# Design review: a nanobody against an HPr domain protein

The target is an HPr domain-containing protein from Eubacteriales, possibly a single domain of a longer chain. The site combines an acidic loop and the start of the following helix with the end of an earlier helix and the N-terminus. All structures and binding outcomes here come from computation, and none has been measured.

Target sequence: MSKKELVVGTSLVERPIAMLVQTAGRYASELHLQMDNKNINLKSIMGVISIGNLVGHDVVISADGPDEEEALEAIVEFLS

Starting nanobody: QVQLQESGGGLVQAGGSLRLSCAASGSISSMLAAGWYRQAPGKEREQVAGISSDGRPKYADSVKGRFTISRDNDTVYLQMNSLKPEDTAVYYCAAVFRAPSNPDRRAAYWGQGTQVTVSS

Here is the predicted structure of the unmutated complex.
Amino acid sequence: MSKKELVVGTSLVERPIAMLVQTAGRYASELHLQMDNKNINLKSIMGVISIGNLVGHDVVISADGPDEEEALEAIVEFLS
Amino acid sequence: QVQLQESGGGLVQAGGSLRLSCAASGSISSMLAAGWYRQAPGKEREQVAGISSDGRPKYADSVKGRFTISRDNDTVYLQMNSLKPEDTAVYYCAAVFRAPSNPDRRAAYWGQGTQVTVSS
């Protein structure tokens, strides 16, 4: 398992939230986002919609699987 | 359909060595990433070593300097040296290929596991 803490950047202002889910879906590893007391599966559109506005929040991204490093890098870039 | 088959497990005395192999068959594409995992009774599965698409290895702290992951095409190896009783576990190979139904997506496949037992 690999983890990365970051503050979500403003690039999400101009991107559909469904693209985050599509990006996560390219990878075989499990991908989760933790914000405050919530932990959501980044491959679930319903989960991601439910979390609301991410911009400016501190989050922890976790990746677990054989391609976890590539998966983590892609999600962190997407959220930057 | 991709199938993974592990070999090389067994019983060894502390300080000894084993070499695990994991062969993939049934793939229509190249292996993108792979890893070795282990699970001891009553414990959670942990990643022991990984190898990314660019060939860079990664190791758990508990095995650094003792274990070496490598690959040759679609075969993955784990050389285990200076084995300790604490290394006793079922070892699993996992590998990532392009998904058969959608080549823009990836799928992970797992072997059934091979027992490694290190006696004191």
């Amino acid at each position: 398992m690999s983890k990365k803490e970051l503050v979500v950047g403003t690039s999400l202002v101009e991107r559909p939230i469904a693209m985050l889910v599509q990006t996560a879906g390219r990878y075989a590893s499990e991908l989760h986002l933790q914000m405050d007391n919530k932990n959501i599966n980044l491959k679930s559109i319903m989960g991601v919609i439910s979390i609301g506005n991410l911009v400016g929040h501190d989050v922890v991204i976790s990746a677990d699987g054989p391609d976890e490093e590539e998966a983590l890098e892609a999600i962190v870039e997407f959220l930057s | 359909q991709v199938q993974l088959q592990e070999s090389g497990g067994g019983l060894v005395q502390a300080g000894g060595s084993l070499r695990l192999s994991c062969a993939a068959s049934g793939s229509i594409s190249s292996m993108l990433a792979a890893g070795w995992y282990r699970q001891a009774p009553g414990k959670e599965r942990e990643q022991v070593a990984g190898i990314s698409s660019d060939g860079r290895p990664k190791y758990a702290d508990s095995v650094k300097g003792r274990f070496t992951i490598s690959r040759d095409n679609d075969t993955v190896y784990l050389q285990m040296n200076s084995l300790k009783p604490e290394d006793t576990a079922v070892y699993y190979c996992a590998a990532v290929f392009r998904a058969p139904s959608n080549p823009d997506r990836r799928a992970a496949y797992w072997g059934q596991g091979t027992q490694v037992t290190v006696s004191s």

Numbering is sequential along each chain and follows no antibody scheme. Each candidate adds mutations to the template, the best design so far, and is compared with it.

## 1. I28→V/A107→R

Binder I28 in CDR1 has no stable target contact, and A107 in CDR3 grazes target A28. According to the prediction, I28→V/A107→R makes the binder about as good at holding the target. The new residues add no contacts, which probably explains the tie. The template is unchanged.

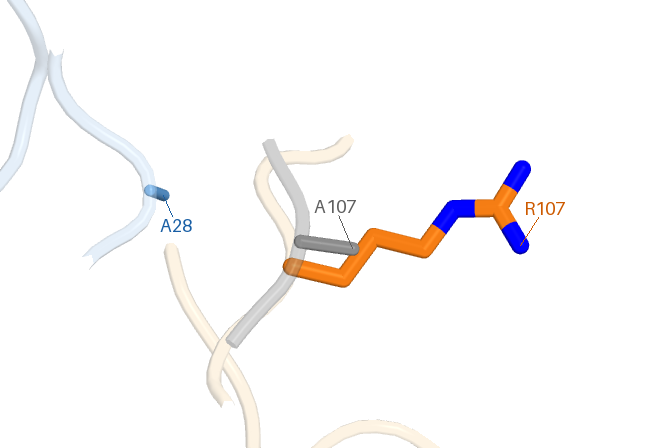
A107→R beside target A28, with the old side chain gray, the new one orange and target residues blue. Throughout, dashed lines are the polar contacts of just the one model drawn; some don't hold up in repeat predictions, and the text doesn't count them.

## 2. A94→G/R106→K/A107→F

In CDR3, A94 and A107 lightly touch target P66 and A28, respectively. R106 pairs backbones with target R26, packs against R26, Y27 and A28, and forms salt bridges to D67 and E70. When these mutations are introduced, the modelled complex is weaker. No reliable pose emerges, so the cause cannot be traced, and the candidate is dropped.

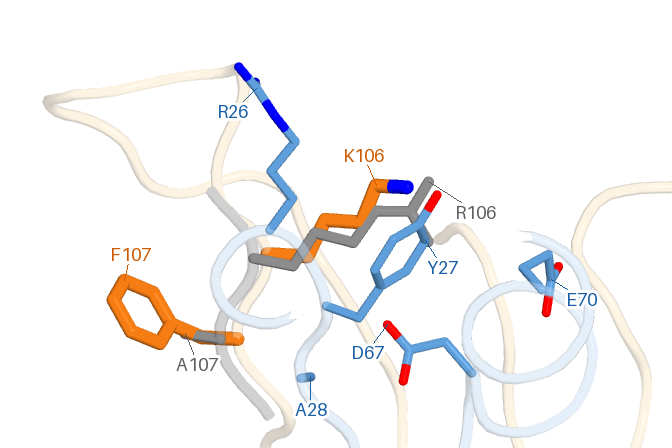
R106→K and A107→F with target R26, Y27, A28, D67 and E70.

## 3. A95→E/R106→H

Binder A95 brushes target P66, while R106 spans the target's R26–A28 stretch and acidic D67 and E70. For mutant A95→E/R106→H, predicted binding is enhanced.

H106 keeps the backbone pairing with target R26 and the packing on Y27, and replaces the salt bridges with a hydrogen bond to D67. E95 makes no lasting contact. Binder A94 now rests on target P66, D104 gains a backbone hydrogen bond with target R26, and R98 nears that like-charged residue. Binder V96 leaves target A28. The compact histidine may let CDR3 settle better, although neither mutation is isolated. Both enter the template.

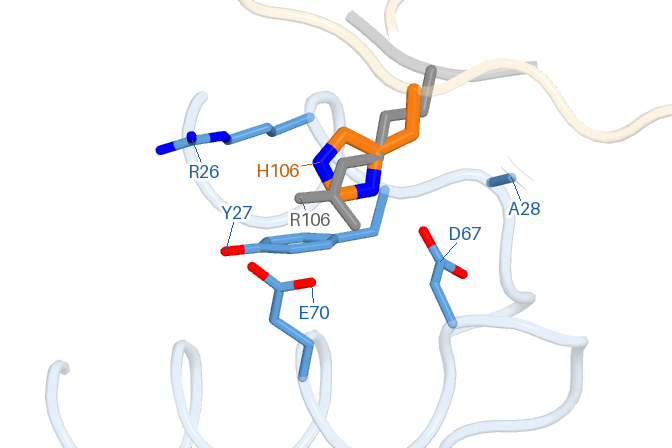
R106→H with target R26, Y27, A28, D67 and E70.

## 4. R56→I/V96→I

R56 in CDR2 has no stable contact, and V96 in CDR3 packs against target P66 and D67. The prediction is that R56→I/V96→I makes the binder much worse at holding the target. I96 touches the same residues and I56 none, while binder Y37 replaces A94 against target P66. Extra bulk at 96 may shift the fit, or losing a positive charge near an acidic site may hurt. Neither mutation is kept.

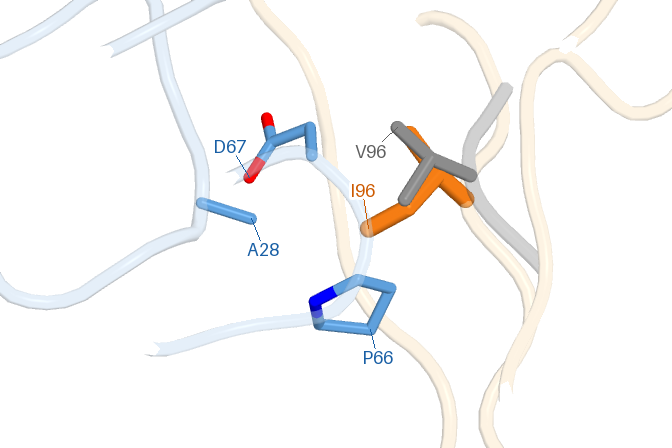
V96→I with target A28, P66 and D67.

## 5. A34→G

A34 in CDR1 makes only marginal contact with target P66. With A34→G introduced, the computed complex is essentially no different. Glycine keeps that faint contact, suggesting that the methyl group contributes little. The template retains alanine.

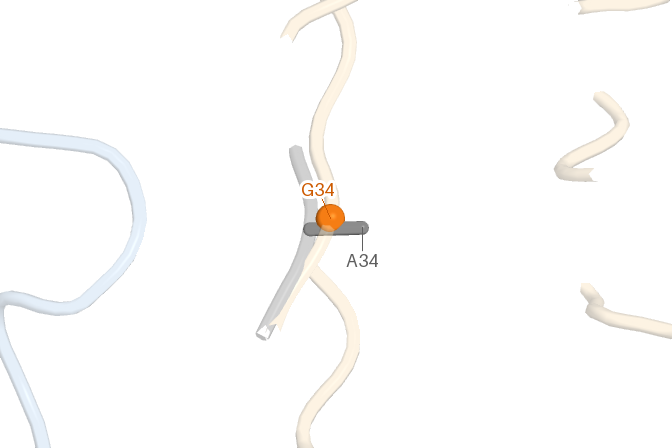
Close-up of A34→G, with no target residue near enough to draw.

## 6. R56→K/H106→R

Binder R56 is still free of stable contacts, and H106 engages target R26, Y27 and D67. In mutant R56→K/H106→R, predicted binding is diminished.

Arginine recovers its salt bridges to target D67 and E70, and binder V96 returns to target A28, but the contacts gained by A94, R98 and D104 in candidate 3 disappear. K56 makes none. This suggests that histidine suits 106 better despite lacking salt bridges, though R56→K could share responsibility. The template stands.

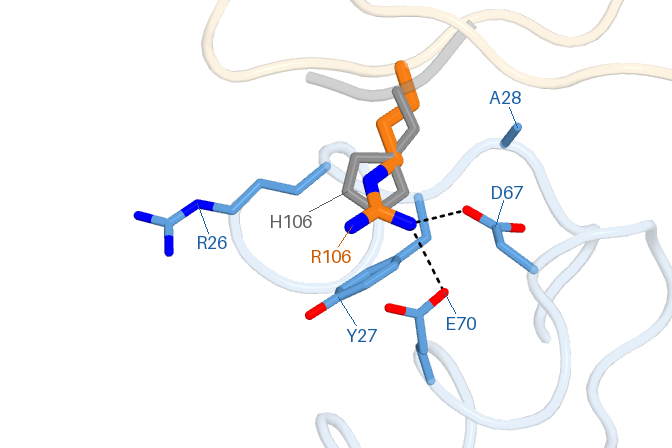
H106→R with target R26, Y27, A28, D67 and E70.

## 7. K58→L

K58 in CDR2 hydrogen-bonds to target S2 and forms salt bridges with E68 and E69. According to the prediction, K58→L leaves the binder far worse at holding the target. The model finds no convincing pose. Leucine offers neither charge nor a side-chain hydrogen-bond donor, so a polar anchor is probably lost. Lysine stays.

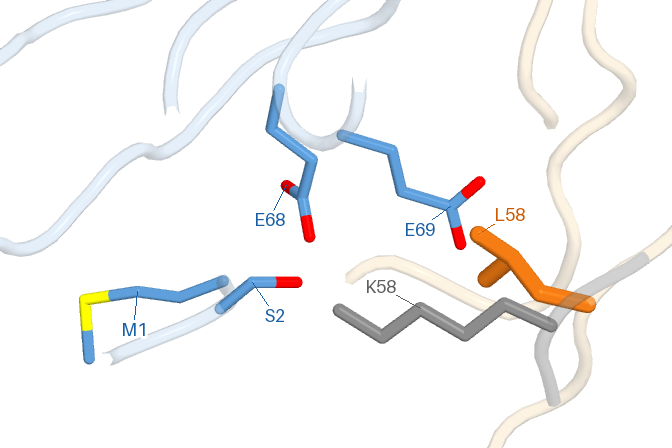
K58→L with target M1, S2, E68 and E69.

## 8. V96→A

Binder V96 lies against target P66 and D67. When V96→A is introduced, the modelled complex is tighter.

Alanine keeps both contacts. Binder Y37 gains a hydrogen bond to the target G65 backbone, S53 hydrogen-bonds to target E70, and H106 packs against target D67. Binder R98 moves away from target R26, easing a possible repulsion, though D104 loses its bond there. A smaller side chain seems to let the target loop sit closer, consistent with the result for isoleucine in candidate 4. A96 joins the template.

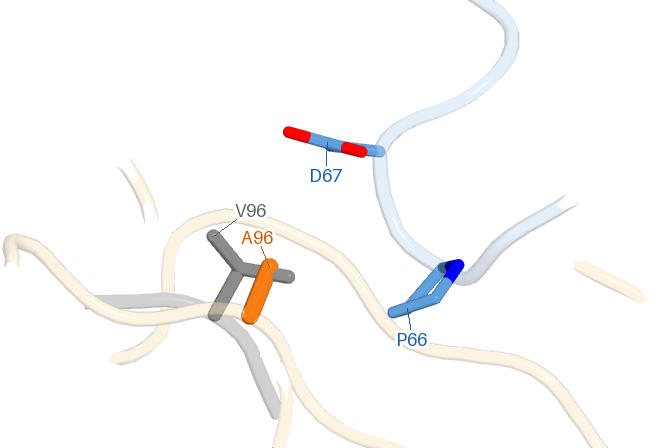
V96→A with target P66 and D67.

## 9. G35→A/D54→S/A107→V

Binder G35 in CDR1 skims target P66, D54 in CDR2 has no stable contact, and A107 grazes target A28. Mutant G35→A/D54→S/A107→V shows enhanced binding in the prediction.

The mutated positions gain no contacts. Instead, binder Y37 adds a hydrogen bond to target D64, while A33 loses its packing on target D67. Removing a negative charge near an acidic site could help, as could stiffening the backbone at 35, but the contributions cannot be separated. All three are carried forward.

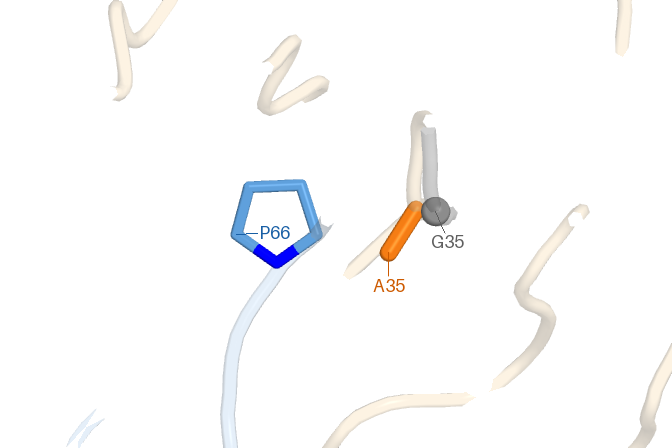
G35→A beside target P66.

## 10. A34→P

Binder A34 remains at the fringe of target P66. The model predicts that A34→P makes the binder much worse at holding the target, and it yields no dependable pose. Since glycine is tolerated, the likely problem is the backbone: proline restricts its geometry and removes an amide hydrogen. The mutation is discarded.

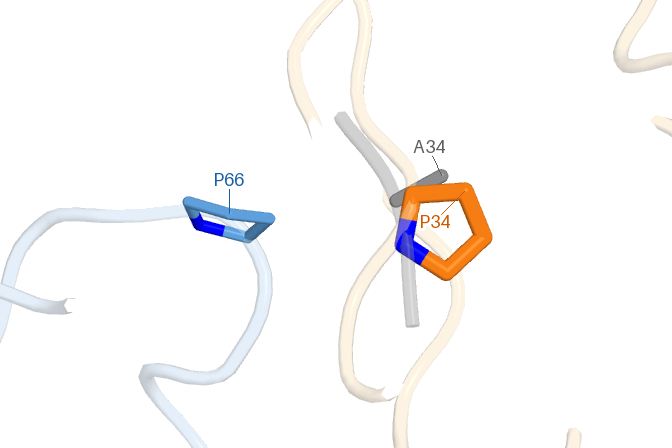
A34→P overlaid on the template's pose, beside target P66.

## 11. I51→G/S52→A/R56→W

In CDR2, I51 brushes target P66, S52 packs against E69, and R56 now forms a salt bridge with E69. With these mutations introduced, the predicted complex is far weaker, and its pose is uncertain. Tryptophan cannot supply the salt bridge, and glycine at 51 may loosen the fold beneath the loop, but no single cause is established. The template is retained.

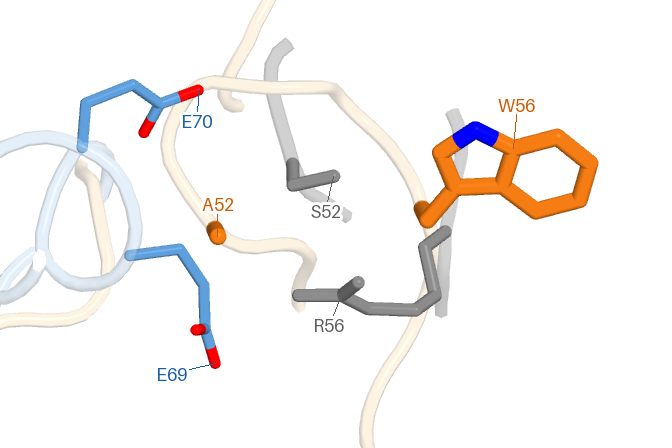
R56→W and S52→A overlaid on the template's pose, with target E69 and E70.

## 12. S101→D

S101 in CDR3 has no persistent target contact. For mutant S101→D, computed binding is roughly preserved. Aspartate also stays clear, while binder R105 trades a hydrogen bond to the target G25 backbone for packing on R26. Position 101 probably faces solvent, where a charge costs little. Serine remains.

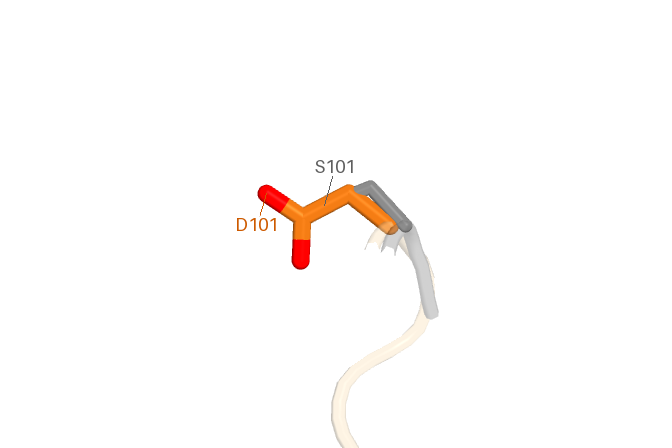
Close-up of S101→D, with no target residue near enough to draw.

## 13. A35→M/H106→E

Binder A35 lightly touches target P66. H106 pairs backbones with target R26, packs against Y27 and D67, and hydrogen-bonds to D67. According to the prediction, A35→M/H106→E makes the binder far poorer at holding the target. No trustworthy pose results. Glutamate could repel target D67, and methionine could crowd P66. Neither is adopted.

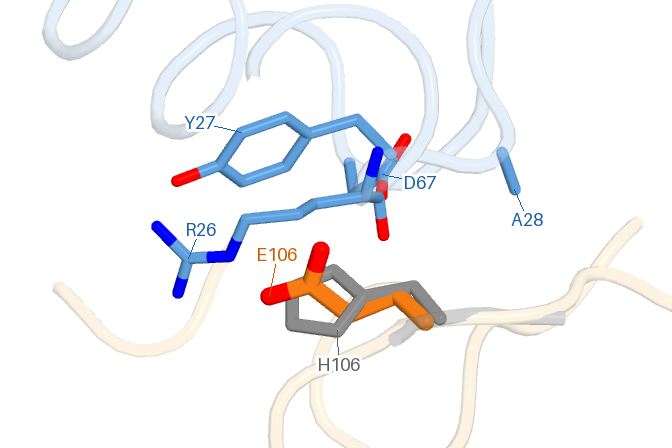
H106→E overlaid on the template's pose, with target R26, Y27, A28 and D67.

## 14. A33→D

A33 in CDR1 sits just within reach of target P66, D67 and E70. When A33→D is introduced, the modelled complex is much weaker and cannot be positioned reliably. The mutation probably forces a larger, negative side chain against two target carboxylates. Alanine stays.

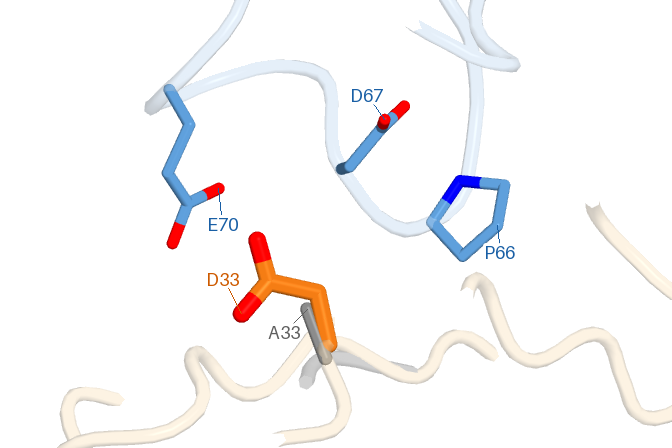
A33→D overlaid on the template's pose, with target P66, D67 and E70.

## 15. A33→V/R56→W

Binder A33 borders the same acidic patch, and R56 pairs with target E69. In mutant A33→V/R56→W, predicted binding is greatly diminished, with no credible pose. R56→W also appears in candidate 11, which points to the lost salt bridge or the bulky ring, but valine may equally be too large at 33. The template is unchanged.

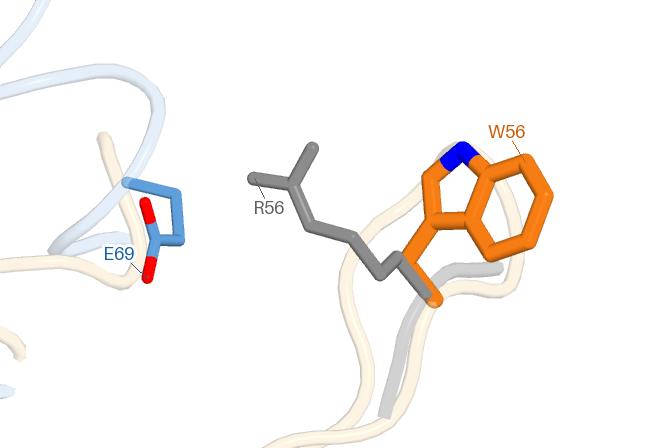
R56→W overlaid on the template's pose, beside target E69.

## 16. A34→G

Binder A34, now next to A35, still grazes target P66. The prediction is that A34→G makes the binder neither much better nor worse at holding the target. The faint contact persists, as in candidate 5, again suggesting a dispensable methyl group. The mutation is not carried forward.

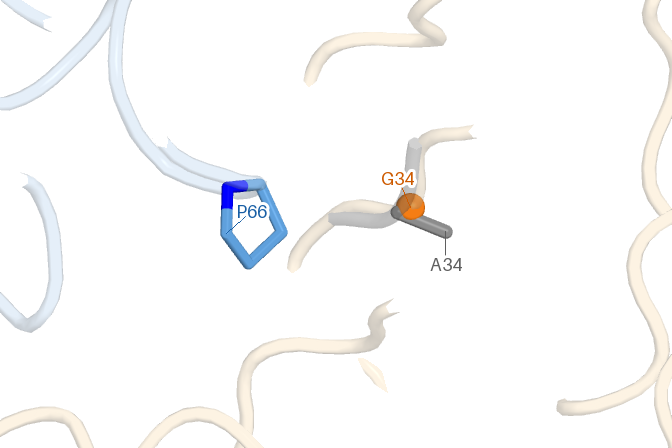
A34→G beside target P66.

## What the predictions favor

The best design is candidate 9, carrying G35→A/D54→S/A95→E/V96→A/R106→H/A107→V. It is predicted to bind far better than the start, with a confidently modelled interface.

Final nanobody: QVQLQESGGGLVQAGGSLRLSCAASGSISSMLAAAWYRQAPGKEREQVAGISSSGRPKYADSVKGRFTISRDNDTVYLQMNSLKPEDTAVYYCAEAFRAPSNPDRHVAYWGQGTQVTVSS

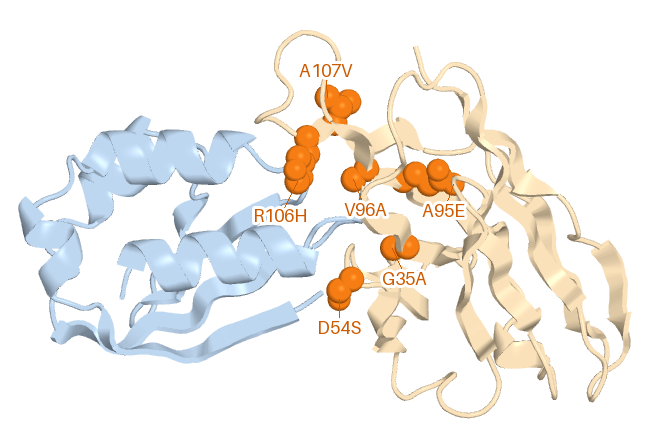
The final complex, with the target pale blue, the binder pale orange and side chains that differ from the start as orange spheres.

Around target P66 and D67, the predictions favor small side chains. Binder A94, A96 and A108 pack on P66, and the preference is clearest at 96. Alanine also suits 33 and 35, while 34 accepts alanine or glycine.

The target's acidic rim favors positive charges and hydrogen-bond donors. Binder K58 reaches target M1, S2 and E68, R56 and S52 meet E69, and S53 bonds to E70. From the framework, Y37 bonds to target D64 and G65, and Q47 to M1 and E68. In CDR3, D104, R105 and H106 hold target G25–Y27, largely through hydrogen bonds involving the backbone. Histidine at 106 also engages target D67 and appears preferable to arginine.

The predictions argue against aspartate at binder 33, proline at 34 and leucine at 58. On evidence from combined mutations only, they also discourage hydrophobic replacements at 56, glutamate at 106 and added bulk at 33, 35 or 96.